The surface that the starting nanobody covered on its target, a DjlA N-terminal domain-containing co-chaperone from Halomonadaceae, was largely helical and mixed hydrophobic side chains with charged ones. All structures and binding effects described here were predicted by computation, and none was measured.

Target sequence: MSMMASLQRWINEVSDSGSVAAEPDLRLATAVLLCEVVRADYQVEEVELQLMREQLSKQFQLDGEQLDELMNLAREEAESAVDHHRFVRELRDHWGYEQRVGLVQQMWALSWSDGAKDALEEHRIRALADLLHVSHSDFVRTRMVEQNRAAAEGKERN

Starting nanobody, numbered sequentially along its chain: QVQLVEYGGGSVQAGGYLRLSCVASGSFSIFSFMGWYRQAPGKERELVASINYDGSIKYADSVKGRFTISRDNAKNTVYLQMNSLKPEDTAVYYCAAQELFRGGRSYWGQGTQVTVSS

Computed backbone of the complex, before any changes:
Amino acid sequence: MSMMASLQRWINEVSDSGSVAAEPDLRLATAVLLCEVVRADYQVEEVELQLMREQLSKQFQLDGEQLDELMNLAREEAESAVDHHRFVRELRDHWGYEQRVGLVQQMWALSWSDGAKDALEEHRIRALADLLHVSHSDFVRTRMVEQNRAAAEGKERN
Amino acid sequence: QVQLVEYGGGSVQAGGYLRLSCVASGSFSIFSFMGWYRQAPGKERELVASINYDGSIKYADSVKGRFTISRDNAKNTVYLQMNSLKPEDTAVYYCAAQELFRGGRSYWGQGTQVTVSS
């Protein structure tokens, strides 16, 4: 069964509310949340997309075709899903604390890759971290780690 | 489509009080940010108070201790209690909100006039 068919099955079963038939596809949930971070009021920037691809490929050991399928479906779900909260809930319920902190750090890395200059982007990452039950201290720490990395690479937030 | 509508503006004597409310309607799930900005004639729009989804609050220095922001997520409403009003608080007050999902779109209300007479 293709990865796309597997992902679509999980979406359909979770959308039926209260179903316990399938294991959640945490790859899709992760990709949807990262996609929310790369999407602003403007067009998605290619630099952010490339970094997102690198993160997902490394994290889930996906080849190019699998990665394309995941990113396409995540983009669709980020725009049109009826219950975006379910993606946060599935990660919170199935990941340990350090994995959830790692996801917040990934969000900061994306936000610095193309000048996350808007305080509103910080507000969104803060809201996602709260929904993921990541402490304020780790939210601040992960922001600082990625800001310092971006500065060292010449990618500095204005 | 999301609409923000402000209520509660008006004229009051210095030392008085007003309570603004901003009601959000339309197709949205969560706001990551809600807040109040104001713009006096000939000045730039400035943040007055904001409240994030996690409940964290920020105030402009000029209103700390006099203004209180709160939100009611069940009613999709944000409030600004303005006490000890000064003539310097005279401005158009705008509600602003940002969606958490769907790209983090921002919305502005039409504004409500607050006038404080000395």

The binder's three CDR loops all met the target helix running through L120, R124 and L131. CDR1 also reached the target's H85, while CDR3 extended to E36, D41 and H84. Each mutant was built on the best design so far, called the template.

## Mutant 1: position 100

Following the mutation of L to V at position 100, the binder was predicted to bind more strongly. This CDR3 residue kept its backbone hydrogen bond to the target's R124 and its packing against A127 and L128, but gave up packing against R124. The shorter hydrophobic side chain may have fitted the helix more comfortably. This mutant became the template.

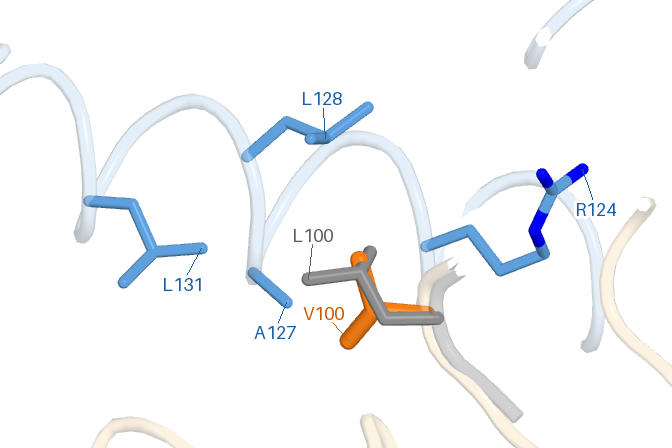
L to V at position 100, with the old side chain gray, the new one orange, and target R124, A127, L128 and L131 blue. Dashes in these pictures mark polar contacts in a single prediction; the text counts only contacts that most of the models share.

## Mutant 2: position 103

With G to W at position 103 included, the binder was expected to fall far below the template. The CDR3 glycine had hydrogen-bonded through its backbone to the target's E36. The mutant could not be placed reliably on the target, perhaps because a large indole ring crowded that close approach.

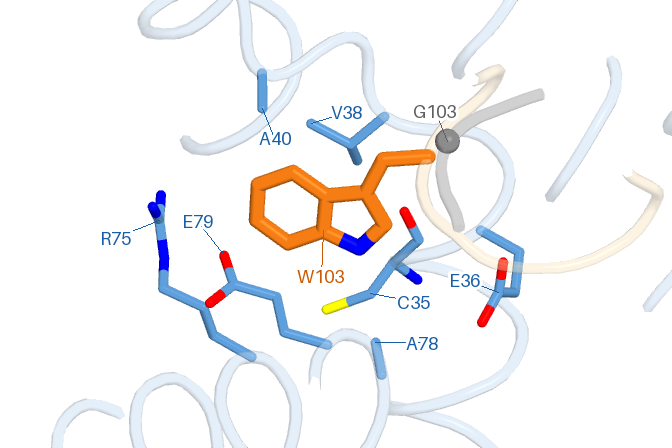
G to W at position 103, with target E36, V38 and A40.

## Mutant 3: positions 52, 104 and 106

N to D at position 52, G to M at position 104 and S to Y at position 106 together produced far looser predicted binding than the template. In CDR2, N52 had hydrogen-bonded to the target's H123 and lain against R126, while the CDR3 residues only grazed R124 and L120. No dependable complex emerged, and the three effects could not be separated.

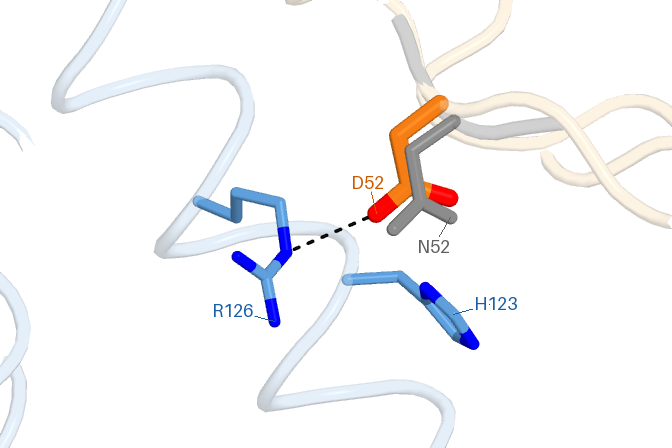
N to D at position 52, with target H123 and R126.

## Mutant 4: position 104

After G to P at position 104, modelled binding was far weaker. Glycine had hardly contacted the target's R124, yet replacing it left the binding mode uncertain. Proline restricts the backbone, so the loop's shape may have suffered.

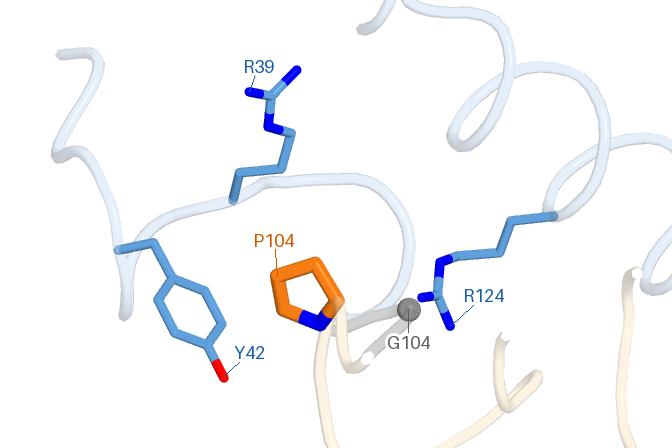
G to P at position 104, with target R39, Y42 and R124.

## Mutant 5: position 104

Carrying G to Y at position 104, the binder was predicted to trail the template badly. Glycine's faint contact with the target's R124 gave way to an unresolved placement. Tyrosine lacks proline's backbone ring, suggesting that this loop was sensitive to losing glycine itself.

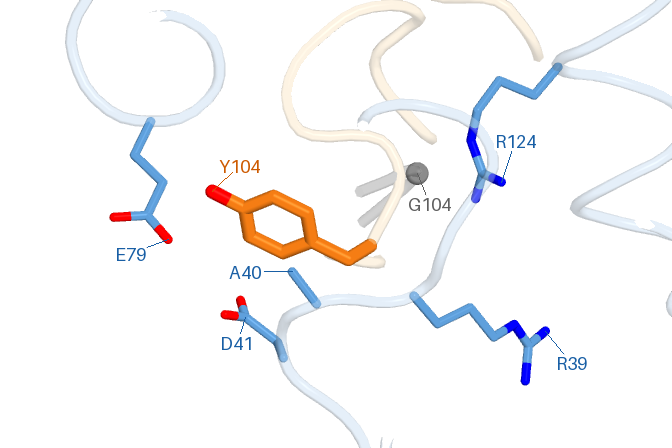
G to Y at position 104, with target R39, D41 and R124.

## Mutant 6: positions 30, 56 and 104

Combining I to M at position 30, S to R at position 56 and G to P at position 104 gave much looser computed binding, with no trustworthy structure. I30 in CDR1 had rested against the target's H85 and L131, and S56 in CDR2 had skimmed R126. The proline had already been very costly alone, so little was learned about its companions.

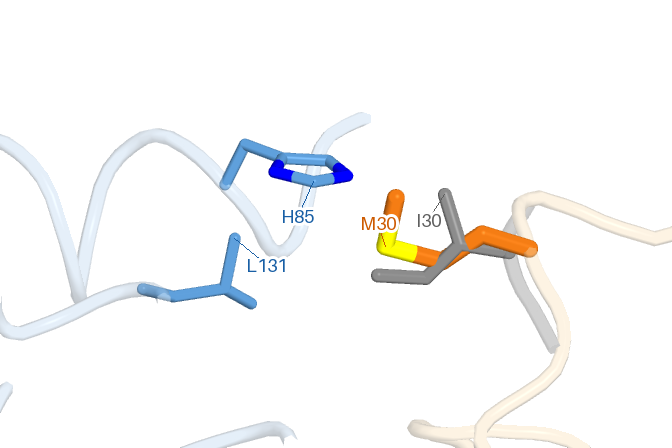
I to M at position 30, with target H85 and L131.

## Mutant 7: position 98

Following Q to V at position 98, the binder was predicted to bind far more weakly. The CDR3 glutamine had lain against the target's L120 and R124, and the mutant found no convincing fit. Short, branched valine may have lacked the reach or polarity suited to that spot.

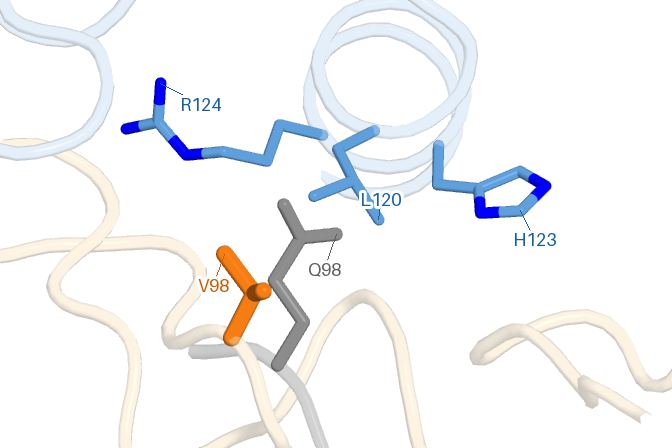
Q to V at position 98, with target L120, H123 and R124.

## Mutant 8: position 100

With V to I at position 100 in place, the binder was expected to underperform the template. Isoleucine kept valine's contacts with the target's R124, A127 and L128 and also reached L131, but the binder's I30 lost its own contact with L131. The extra carbon apparently displaced a neighbor, and valine remained preferable to both larger side chains.

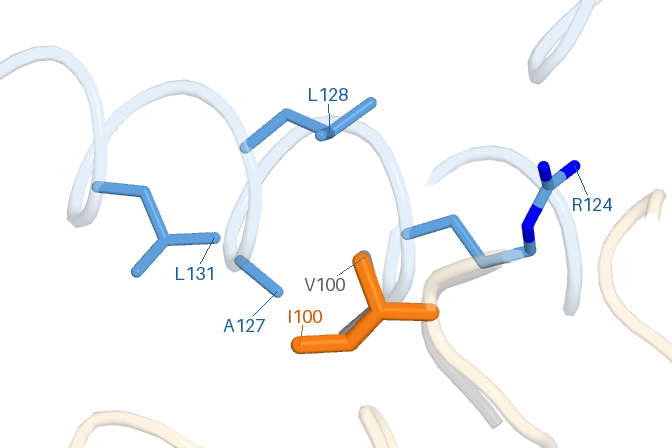
V to I at position 100, with target R124, A127, L128 and L131.

## Mutant 9: position 104

Compared with the template, G to E at position 104 produced much looser predicted binding. Glycine had just brushed the target's R124, but an opposite charge yielded no credible complex, again suggesting a dependence on glycine in this version of the loop.

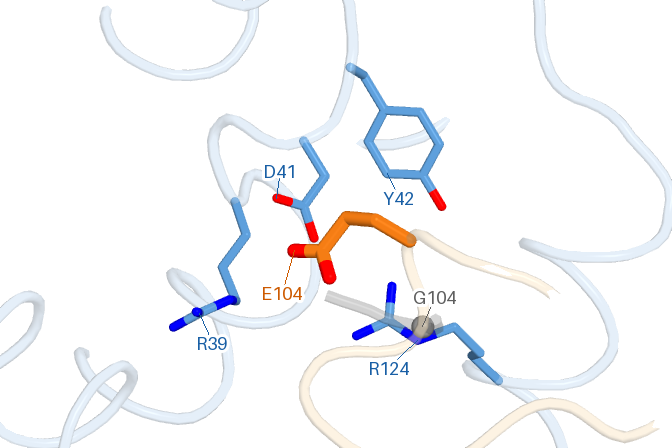
G to E at position 104, laid onto the earlier design's pose, with target R39, D41 and R124.

## Mutant 10: position 103

After G to S at position 103, computed binding was far weaker. The model no longer settled on an arrangement, leaving the backbone hydrogen bond to the target's E36 in doubt. Serine is small, so bulk alone seemed an insufficient explanation at this position.

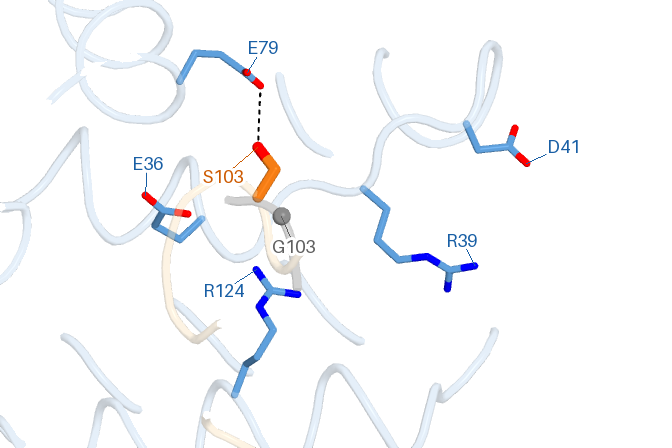
G to S at position 103, with target E36, D41 and R124.

## Mutant 11: position 102

With R to Q at position 102, the binder was predicted to track the template closely. Both CDR3 residues hydrogen-bonded to the target's E36 through the backbone, which probably made the side chain dispensable at this stage. The template kept arginine.

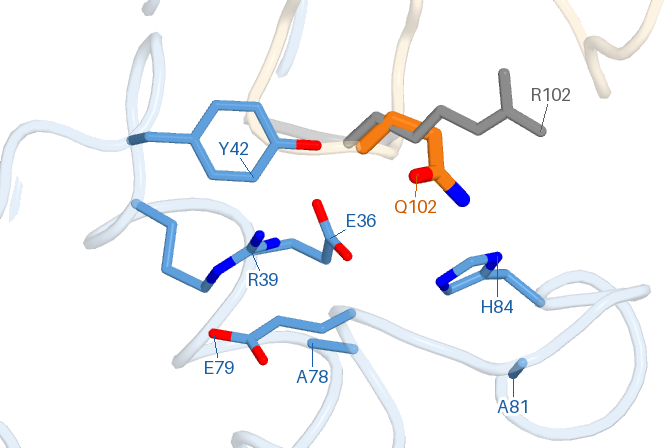
R to Q at position 102, with target E36, E79 and H84.

## Mutant 12: position 104

G to R at position 104 gave far looser modelled binding than the template. Glycine's marginal contact with the target's R124 was replaced by an uncertain placement, as with every other side chain tried here so far.

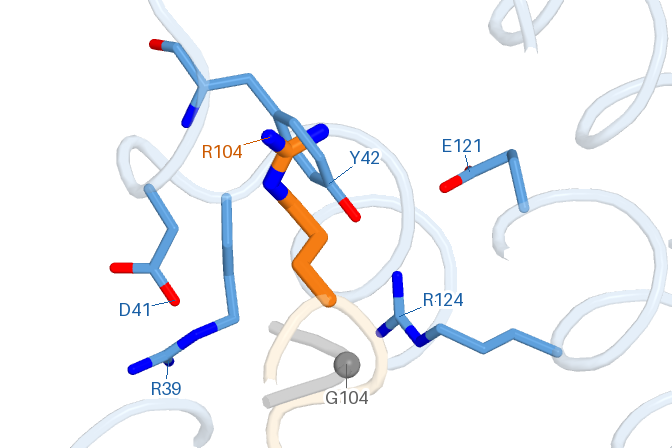
G to R at position 104, laid onto the earlier design's pose, with target D41, E121 and R124.

## Mutant 13: position 101

Following F to H at position 101, the binder was predicted to bind much more weakly. This CDR3 phenylalanine had nestled among the target's E36, H84, H85, V88 and L128. The mutant could not be positioned with confidence, and its smaller, more polar ring probably suited that partly hydrophobic pocket poorly.

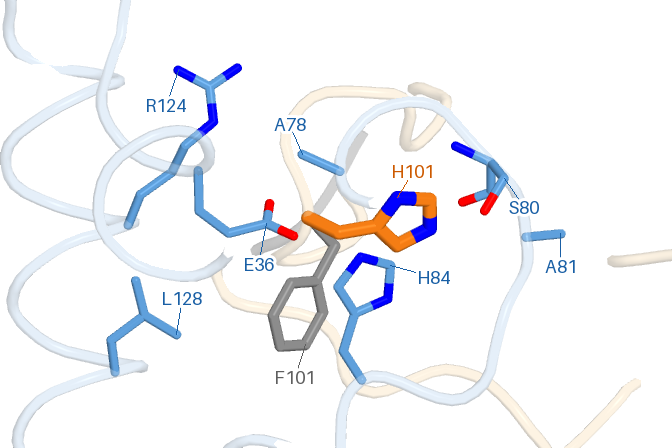
F to H at position 101, with target E36, H84 and L128.

## Mutant 14: position 28

With F to S at position 28 included, the binder was expected to outbind the template. Neither CDR1 residue touched the target consistently, so direct contacts did not explain the gain. Elsewhere, the binder's N52 gained a hydrogen bond to the backbone of target H123, and R102 settled against target H84, hinting at a small repositioning. This mutant became the template.

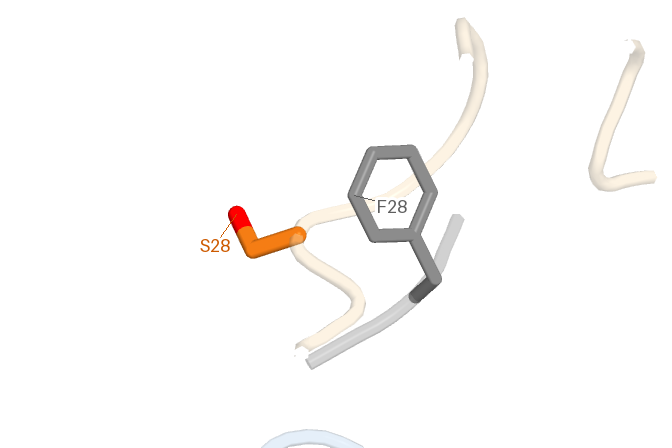
F to S at position 28, with the old binder laid onto the new pose and no target residue close enough to draw.

## Mutant 15: positions 32, 103 and 104

S to I at position 32, G to A at position 103 and G to R at position 104 together produced far tighter predicted binding. In CDR1, I32 kept serine's contacts with the target's H123 and R124 and added hydrophobic L120. A103 retained the backbone hydrogen bond to target E36, lost one to D41, and fitted against E36 and R124. R104 lay against target A40 and formed a salt bridge with E45, where glycine had made only glancing contacts.

Other contacts shifted too. The binder's S28 gained a backbone hydrogen bond to target H85 as I30 left that residue. At target H123, N52 traded its hydrogen bond for packing, Y53 moved in and F33 withdrew.

No single mutation could be credited. R104 had been very costly alone on the earlier template, so its fit probably depended on the surrounding changes. All three mutations entered the template.

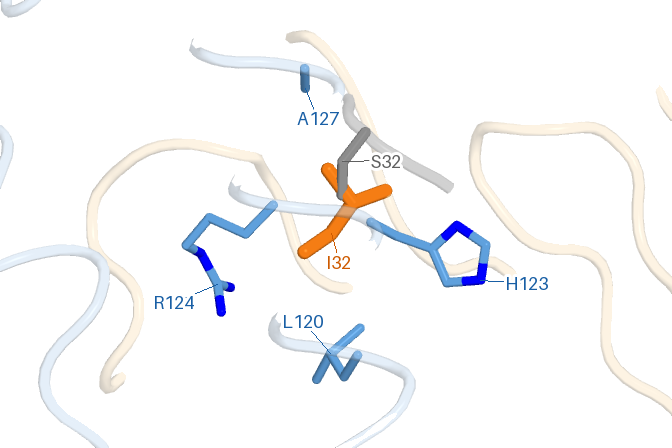
S to I at position 32, with target L120, H123 and R124.

## Mutant 16: positions 30, 33 and 102

After I to F at position 30, F to V at position 33 and R to Q at position 102, predicted binding was far weaker, and no reliable complex formed. I30 had contacted the target's L131, while F33 only grazed L120. The R102 side chain by now hydrogen-bonded to the backbone of target E79 and A81, so glutamine may no longer have been harmless, although the CDR1 mutations could also have been responsible.

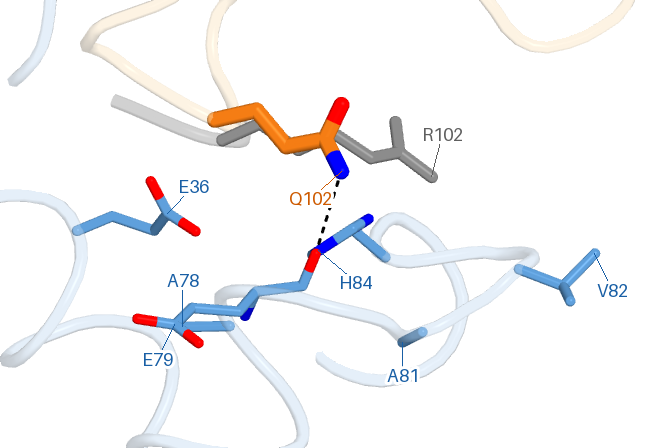
R to Q at position 102, with target E36, E79, A81 and H84.

## Mutant 17: positions 28, 56 and 103

Carrying S to R at position 28, S to N at position 56 and A to Y at position 103, the binder was expected to lag far behind the template. R28 lost the backbone hydrogen bond to the target's H85, and position 56 stayed peripheral. Y103 lay against target R39 and A40, abandoning alanine's contacts with E36 and R124. At target H123, the binder's D54 gained a hydrogen bond while Y53 lost contact. The lost backbone bonds offered a plausible explanation, though no mutation was isolated.

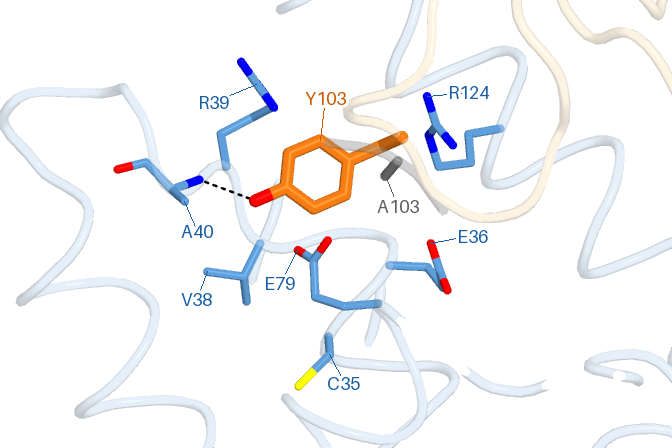
A to Y at position 103, with target E36, R39, A40 and R124.

## Mutant 18: positions 32, 100 and 103

I to S at position 32, V to I at position 100 and A to R at position 103 gave much looser computed binding than the template, with no secure placement. The original residues had all contacted the target's R124, as well as L120, A127 and E36 respectively. Lost hydrophobic surface at 32 and added bulk at 100 and 103 may each have contributed.

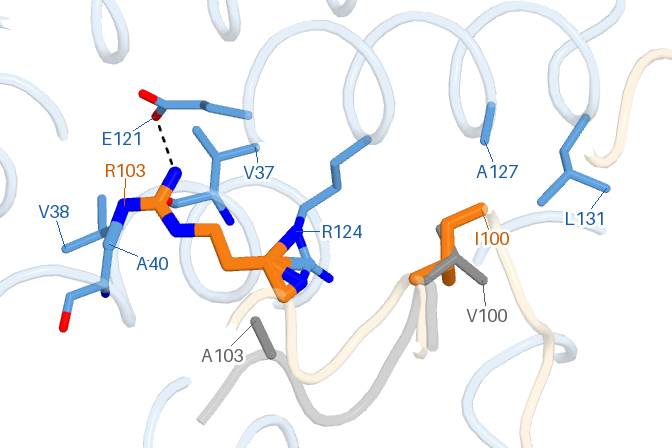
V to I at position 100 and A to R at position 103, with target A40, R124, A127 and L131.

## What the target wanted

The best design was mutant 15, carrying S28, I32, V100, A103 and R104. It had a confidently modelled interface and was predicted to bind far more strongly than the starting nanobody.

Final sequence: QVQLVEYGGGSVQAGGYLRLSCVASGSSSIFIFMGWYRQAPGKERELVASINYDGSIKYADSVKGRFTISRDNAKNTVYLQMNSLKPEDTAVYYCAAQEVFRARRSYWGQGTQVTVSS

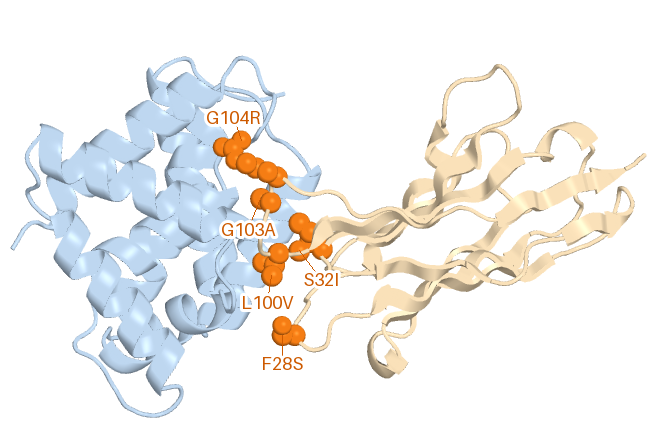
The final complex, with the target pale blue, the binder pale orange and side chains that differ from the start as orange spheres.

The predictions favored an interface carried by CDR3, with backbone hydrogen bonds from positions 99 and 100 to the target's R124 and from 102 and 103 to E36. They preferred compact valine at 100 against target A127 and L128, and hydrophobic phenylalanine at 101 between H84, V88 and L128. Serine was preferred to phenylalanine at 28, and the binder's I30 and Y53 covered more of the target helix, with Y53 hydrogen-bonding to D130.

The predictions also favored a set best kept together: hydrophobic isoleucine at 32 beside target L120, small alanine at 103, and arginine at 104 paired with target E45. They argued against valine at 98, larger side chains at 100, histidine at 101, serine or bulky residues at 103, and replacing glycine at 104 without the accompanying changes.